# Reading a Minibinder Interface on ETV6

Target, the transcription factor ETV6 (the chain shown may be one domain of it): GSSGSSGCRLLWDYVYQLLSDSRYENFIRWEDKESKIFRIVDPNGLARLWGNHKNRTNMTYEKMSRALRHYYKLNIIRKEPGQRLLFRFMKTPDEIMSGRTDRLEHLESQELSGPSSG

Starting binder, a minibinder of 69 residues: QKKRKLSAAQRKRVARIRREVRRDLPDEFEEFRETLIARGIVGPEDEEEAMEMYVEIEVEFEEEEARRQ

Backbone model:
Amino acid sequence: GSSGSSGCRLLWDYVYQLLSDSRYENFIRWEDKESKIFRIVDPNGLARLWGNHKNRTNMTYEKMSRALRHYYKLNIIRKEPGQRLLFRFMKTPDEIMSGRTDRLEHLESQELSGPSSG
Amino acid sequence: QKKRKLSAAQRKRVARIRREVRRDLPDEFEEFRETLIARGIVGPEDEEEAMEMYVEIEVEFEEEEARRQ
């Protein structure tokens, strides 16, 4: 189904979604996809898209940029210094979810020991 | 251990920012908390730890803004 667009509750997931869709290139786009460097082209427009996605009428780029700053501490995104609205993802979507992957890997080990006929 | 490093004035600043986050930024805090859970940094029952991390980050940004003037 179409769970992708309505399932993006977190900003990092939504940003990756928009970056993969050329319809939004005037809002946000890759500048160097291999290095995961992207630019926010229209920050106010992007904030409106995010607000509409979250069903919030007063979303601003200032509020959205707070979430981006928190991602610096979580090593999800880094702002490129000296560059206007240029950022780098430090992790792929799979790497962001690595805690869940680590947990699943641990549980699979335990379950394979117990029930080998699965 | 963190308490030993904070003055009374710093504790009041932290408390103010915490209240402002809850009043003005509840959705932003919830998104941050959900990201921490997805990363495995905190569990769903660790709301206080998530808030402490959020507030620490906001304090750092206030300090950085003051330096940039």
């Amino acid at each position: 189904g179409s769970s992708g667009s309505s399932g993006c509750r977190l900003l990092w997931d939504y940003v990756y979604q928009l970056l993969s869709d050329s319809r939004y290139e005037n809002f946000i786009r890759w500048e160097d996809k291999e290095s995961k460097i992207f630019r926010i082209v229209d920050p106010n427009g992007l904030a409106r898209l995010w607000g509409n996605h979250k069903n919030r009428t007063n979303m601003t780029y200032e509020k959205m940029s707070r979430a981006l700053r928190h991602y610096y501490k979580l090593n999800i995104i880094r702002k490129e210094p000296g560059q206007r609205l240029l950022f780098r993802f430090m992790k792929t979507p799979d790497e962001i979810m690595s805690g869940r992957t680590d947990r699943l890997e641990h549980l699979e080990s335990q379950e394979l020991s117990g029930p080998s006929s699965g | 251990q963190k308490k030993r490093k904070l003055s009374a004035a710093q504790r009041k600043r932290v408390a103010r920012i915490r209240r402002e986050v809850r009043r003005d930024l509840p959705d932003e805090f919830e998104e941050f908390r959900e990201t921490l859970i997805a990363r495995g940094i905190v569990g769903p029952e660790d709301e206080e730890e998530a808030m402490e991390m959020y507030v620490e980050i906001e304090v750092e940004f206030e300090e950085e803004e003051a330096r940039r003037q």

Everything said here about structure and binding is a computational inference, not an observation; whether any of these designs binds in reality is unknown.

ETV6 belongs to the ETS family, whose members bind DNA. The modelled site on the target is rich in positive charge: R9, K54, R56, K63, R66, R69, K73, K91, R100 and R103. Among these lie greasier residues, L10, W12, L74, I76, I96 and M97, and the ring of H70.

The binder meets this surface with two helices joined by a loop. On helix 1, D27 and E28 pair with the target's R56, E34 pairs with R9, and F32 lies against H70 and L74. On helix 2, Y54 and I57 rest on H70, E58 pairs with R66 and R69, and E60 pairs with K73. One contact looks awkward: the binder's R39 sits close to the target's K91, positive beside positive.

Each step below changes the parent sequence, meaning the best design so far.

## Step 1: E28Y

E28 sits on helix 1 of the binder, where it forms a salt bridge with the target's R56 and lies against K63. What happens if this acid becomes a tyrosine, a large aromatic residue with no negative charge?

Computed binding goes down sharply, and the parent sequence stays as it is. The model no longer offers a trustworthy placement for the variant, so there are no new contacts to read. A likely reason is the loss of a negative charge facing two positive target residues.

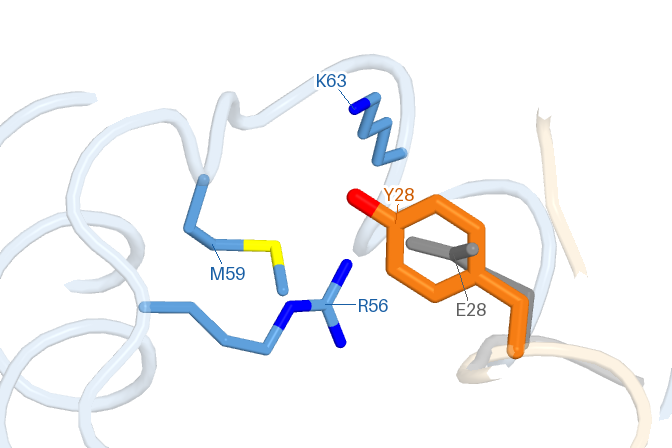
Close-up of E28Y laid onto the earlier design's pose, with the old side chain gray, the new one orange and the target's R56, M59 and K63 blue. These views use one predicted model apiece and draw its polar contacts as dashes; the description keeps to bonds found in a majority of the models.

## Step 2: I57F

I57, on helix 2, packs against the target's H70 and K73. Phenylalanine is also greasy, but larger and aromatic. Does the swap help or hurt?

Computed binding goes up by a large margin, and I57F enters the parent sequence. F57 keeps H70 and K73 and adds L74. The gain comes despite losses elsewhere: E28 gives up its salt bridge with R56, and F32 its packing on L74. The broader greasy ring probably covers this patch better than isoleucine does.

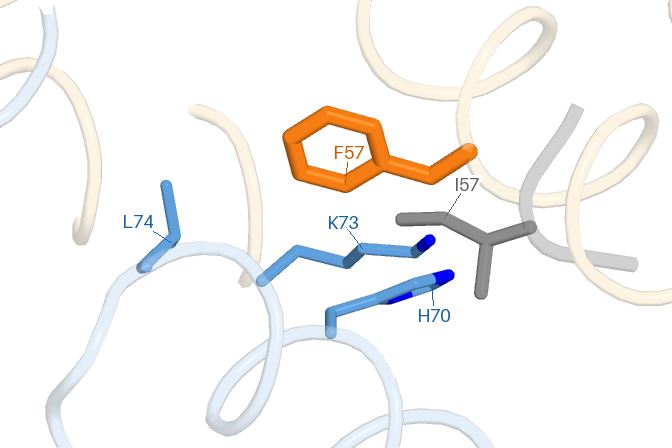
Close-up of I57F with the target's H70, K73 and L74.

## Step 3: E28D, E58Y and F61Y

Three changes arrive together. In the parent sequence E28 now only comes near the target's M59 and K63. E58, on helix 2, pairs with R66 and R69 and hydrogen-bonds to H70, while F61 packs on R69. What follows from a shorter acid at 28 and tyrosines at 58 and 61?

Computed binding drops a long way, so none of the three is carried forward. No reliable pose emerges, and the blame can't be divided among them. One plausible contributor is E58Y, which removes a negative charge from between two arginines.

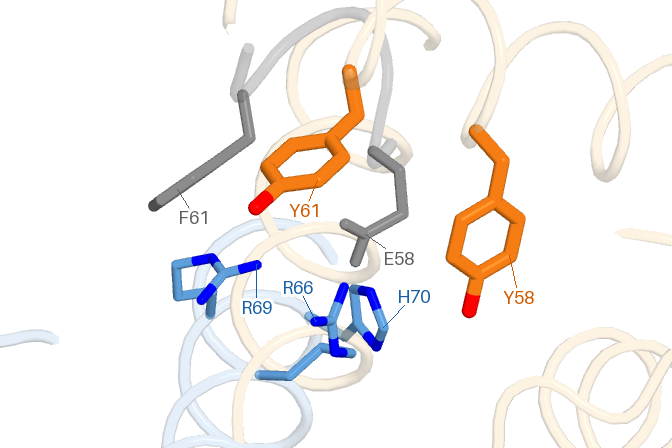
Close-up of E58Y and F61Y laid onto the earlier design's pose, with the target's R66, R69 and H70.

## Step 4: E28D, E31K and F57P

Here E28, still only near M59 and K63, is shortened to aspartate. E31, which packs on the target's L10 from helix 1, becomes lysine. F57, resting on H70, K73 and L74, becomes proline. How does this trio fare?

Much worse than the parent sequence, which is retained: computed binding goes down heavily, and the binder's placement becomes uncertain. The three effects can't be separated here. Proline tends to disrupt helices and lacks the phenylalanine ring, while E31K puts a positive charge near a basic surface; either could contribute.

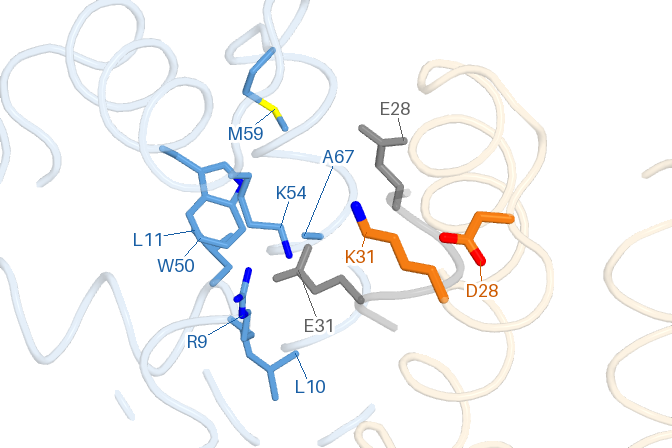
Close-up of E31K and E28D laid onto the earlier design's pose, with the target's R9, L10, L11, W50, K54, M59 and A67.

## Step 5: Y54N

Y54 lies on helix 2 with its ring against the target's H70. Asparagine is smaller, polar and not aromatic. Can it stand in?

In the predictions it can't: computed binding goes down steeply, and the tyrosine stays. The variant has no dependable pose, so its own contacts remain unknown. The probable cost is the aromatic surface that covered H70.

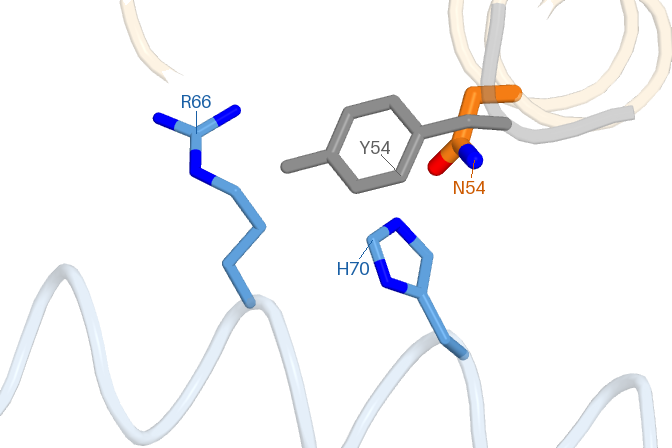
Close-up of Y54N laid onto the earlier design's pose, with the target's R66 and H70.

## Step 6: G40P

G40 belongs to the loop that follows helix 1, and it only just approaches the target's G99. Does a rigid proline suit this spot?

Computed binding goes down by a wide margin, and G40 is kept. The model can't place the variant convincingly. With so little target contact to lose, the harm may come from the binder's own shape, since glycine allows backbone freedom that proline restricts.

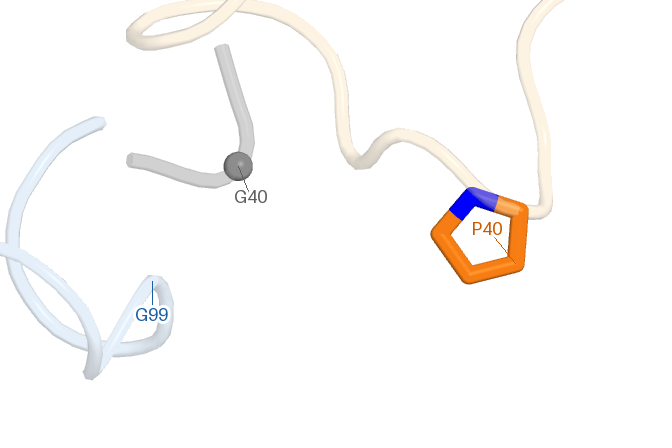
Close-up of G40P laid onto the earlier design's pose, with the target's G99.

## Step 7: E28D, I41V and E60F

Again three changes come at once. E28 hovers near M59 and K63, and I41, in the loop, comes only marginally close to the target's L74. E60, on helix 2, packs on K73 and forms a salt bridge with it. What do aspartate, valine and phenylalanine do in their places?

Together they send computed binding far down, and the parent sequence is unchanged. With no settled pose, no single change can be blamed. E60F does remove the negative charge that answers K73, which is a reasonable suspect but not an isolated one.

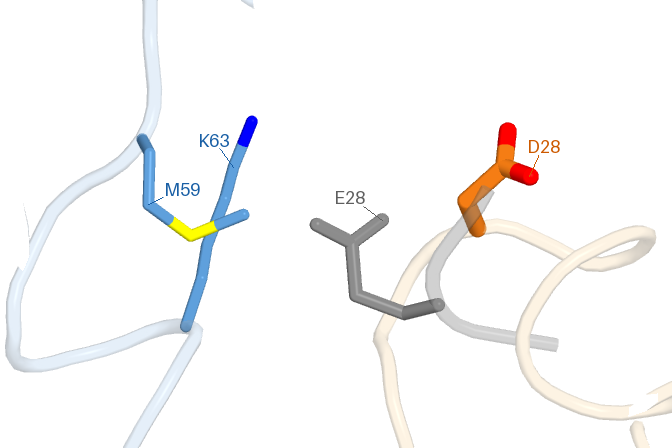
Close-up of E28D laid onto the earlier design's pose, with the target's M59 and K63.

## Step 8: E31K

This step takes one change from the earlier trio and tests it alone. E31 packs on the target's L10, with R9 close by. What does reversing its charge do?

Computed binding goes down severely, and E31 remains. The pose is lost once more. E31K is therefore enough by itself to cause a large predicted drop, although that doesn't clear its former companions, E28D and F57P. A lysine here probably suffers repulsion from the basic target surface.

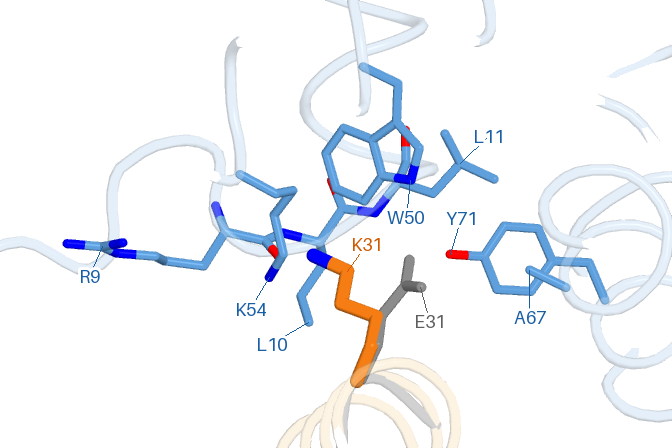
Close-up of E31K laid onto the earlier design's pose, with the target's R9, L10, L11, W50, K54, A67 and Y71.

## Step 9: A38P

A38 sits near the end of helix 1 and packs on the target's M97. Would proline, slightly bulkier but unfriendly to helices, hold that contact?

Computed binding goes down, though less drastically than in the step before, and alanine is kept. P38 only skims M97, S98 and G99. Nearby, E34 loses its packing on L10, and R39 loses K91 and I96. This spread of losses fits a disturbed helix.

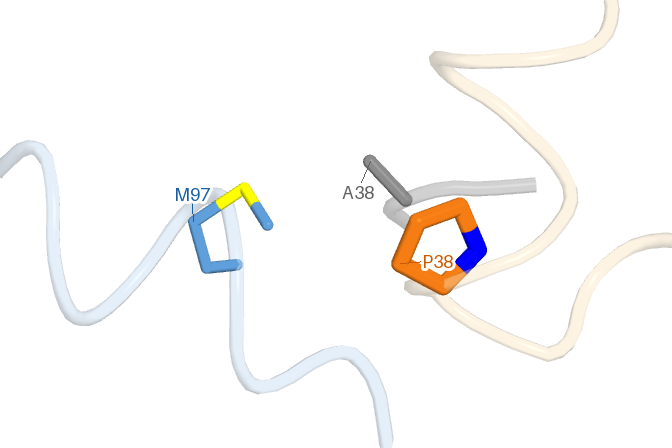
Close-up of A38P with the target's M97.

## Step 10: E31D, R39M and F61M

E31 still packs on L10. R39, on helix 1, packs on the target's I76, K91 and I96 while its charge sits near that of K91. F61, on helix 2, packs on R69. What if they become aspartate, methionine and methionine?

Computed binding goes up, and all three join the parent sequence. D31 stays only loosely near R9 and L10. M39 keeps its neighbors and adds L74, without the like charge, and M61 reaches R69, H70 and K73. The greasier, uncharged M39 may well help, but the gain belongs to the group.

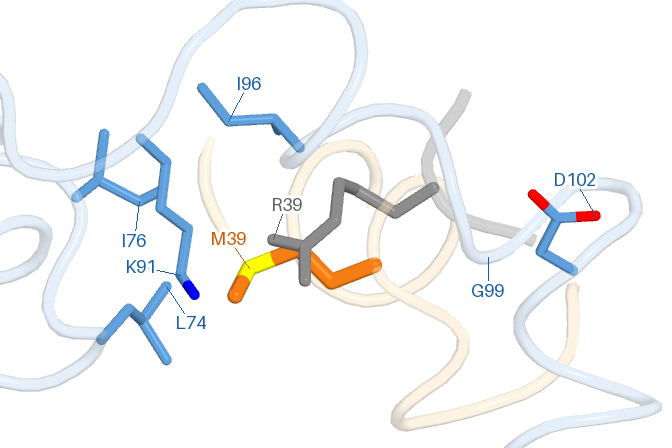
Close-up of R39M with the target's L74, I76, K91, I96, G99 and D102.

## Step 11: A8K

A8 lies on helix 1, away from any steady contact with the target. Does a lysine there matter?

Hardly: computed binding stays about level, and the parent sequence keeps its alanine. K8 finds no steady target contact either, which probably explains the indifference.

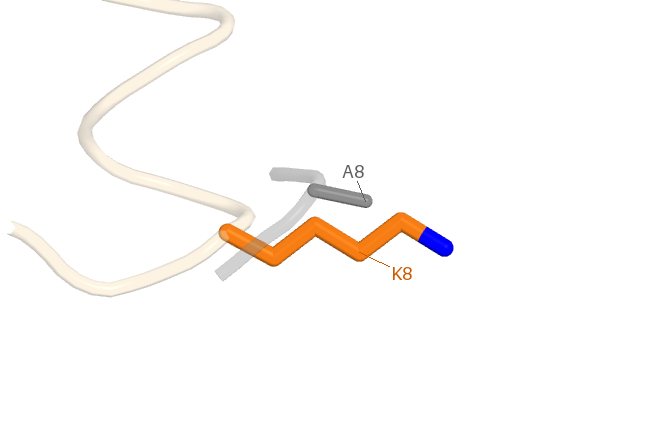
Close-up of A8K, the old binder laid onto the new pose, with no target residue close enough to be drawn.

## Step 12: Y54H

Y54 returns, still packed on the target's H70. Histidine keeps an aromatic ring, but a smaller and more polar one. Is that enough?

Computed binding goes down, so tyrosine stays. H54 makes only a faint approach to H70, and L25 on helix 1 loses its packing on R66. Together with the asparagine result, this suggests that a large aromatic side chain is useful here.

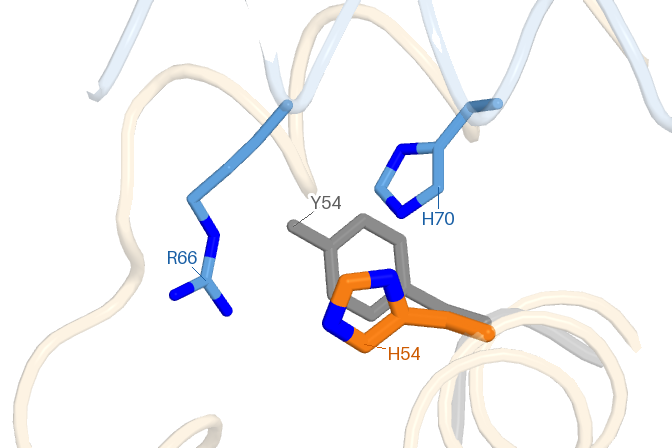
Close-up of Y54H with the target's R66 and H70.

## Step 13: E64D

E64, far along helix 2, forms a salt bridge with the target's K73. Aspartate carries the same charge on a shorter side chain. Does the reach matter?

Computed binding barely moves, and E64 is retained. D64 only approaches K73, and the salt bridge is gone. Its loss seems to cost little, perhaps because E60 also faces K73.

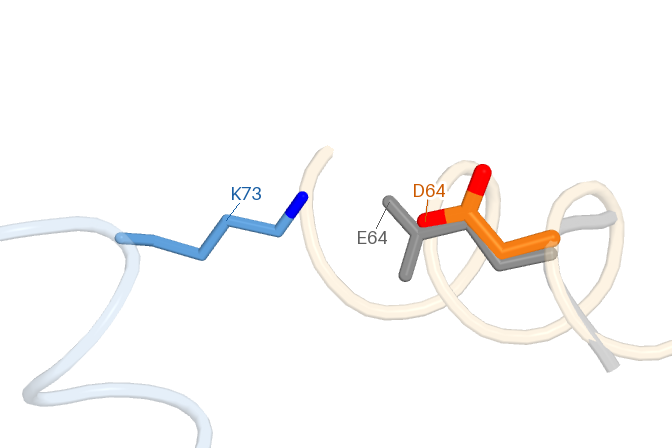
Close-up of E64D with the target's K73.

## Step 14: Q1S, T35W and M39D

Q1, in the loop at the start of the chain, has no steady target contact. T35, on helix 1, packs on the target's W12, and M39 packs on L74, I76, K91 and I96. What comes of serine, tryptophan and aspartate at these positions?

Computed binding goes down dramatically, and the parent sequence stands. The variant's pose can't be trusted, and the changes aren't separated. Placing a charged aspartate among greasy residues is one likely problem, even with K91 nearby; the bulk of W35 may be another.

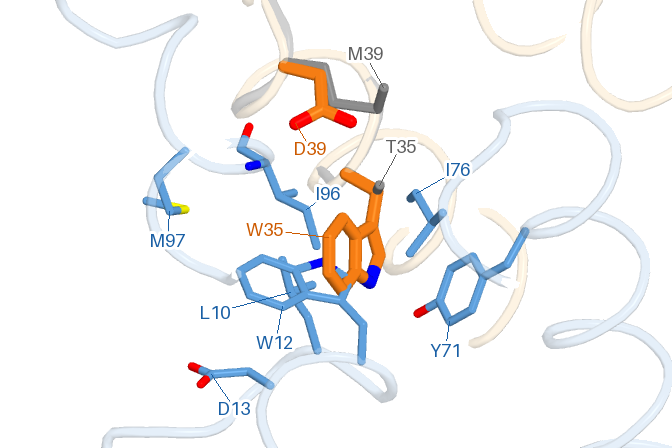
Close-up of T35W and M39D laid onto the earlier design's pose, with the target's L10, W12, D13, Y71, I76, I96 and M97.

## Step 15: E56D

E56 is on helix 2 but has no steady contact with the target. Can trimming it to aspartate make any difference?

It does: computed binding goes up, and E56D enters the parent sequence. D56 still touches nothing on the target, while E60 gains packing on K73. That small shift doesn't really explain the improvement, so the cause remains open.

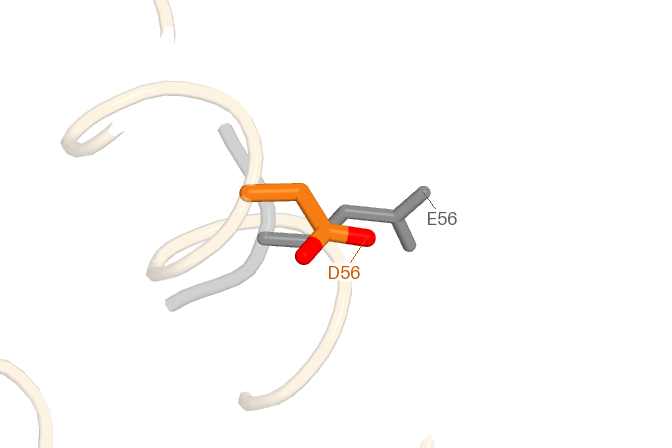
Close-up of E56D, with no target residue close enough to be drawn.

## Step 16: E58Y

Tyrosine at 58 now appears alone. E58 packs on the target's R66, forms a salt bridge with it and hydrogen-bonds to H70. Can an aromatic ring replace the acid?

Computed binding goes down, and E58 stays. Y58 still packs on both R66 and H70, but the salt bridge disappears. Elsewhere, E28 gains A67, and D31 gains hydrogen bonds to Y71 and the backbone of L11 while losing its salt bridges with K54 and R56. Lost charge pairing is the likeliest cost.

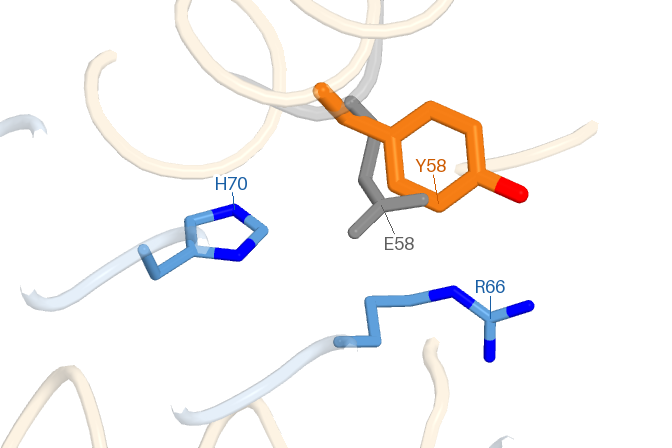
Close-up of E58Y with the target's R66 and H70.

## The best design

The overall best is the parent sequence as it now stands, carrying E31D, R39M, E56D, I57F and F61M. Its computed binding is far above that of the starting binder.

Final binder: QKKRKLSAAQRKRVARIRREVRRDLPDEFEDFRETLIAMGIVGPEDEEEAMEMYVDFEVEMEEEEARRQ

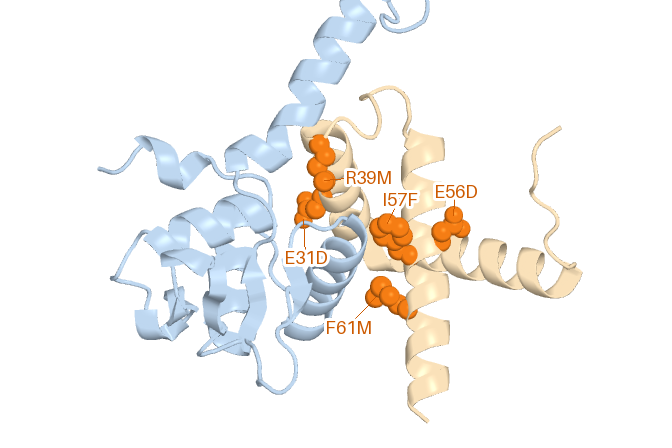
The whole final complex, with the target pale blue, the binder pale orange, and the side chains that differ from the start shown as orange spheres.

## What this target wants from a binder

The predictions favor negative charge against the basic surface. Position 31 does well with an acid: lysine alone is sharply unfavorable, while aspartate is part of a successful group and pairs with K54 and R56 in the final model. Glutamate is favored at 58, facing R66 and H70. At 28, tyrosine is costly, but aspartate was only ever tried in company. E60 faces K73, though its replacement was never isolated. D27 and D46, which pair with R56 and R103 in the final model, were never varied.

Around H70, K73 and L74, the predictions favor large aromatic side chains: phenylalanine at 57 and tyrosine at 54, where both asparagine and histidine do worse. Near L74, I76 and I96, a greasy, uncharged residue such as methionine at 39 looks suitable, and aspartate looks doubtful, though both came with other changes. Methionine at 61 carries the same caution.

The helix end and the loop after it also deserve care, because proline is unfavorable at both 38 and 40. Position 8 tolerates lysine, and 64 accepts either acid. Position 56 is a reminder that a residue without target contact can still shift the prediction, for reasons the contacts don't reveal.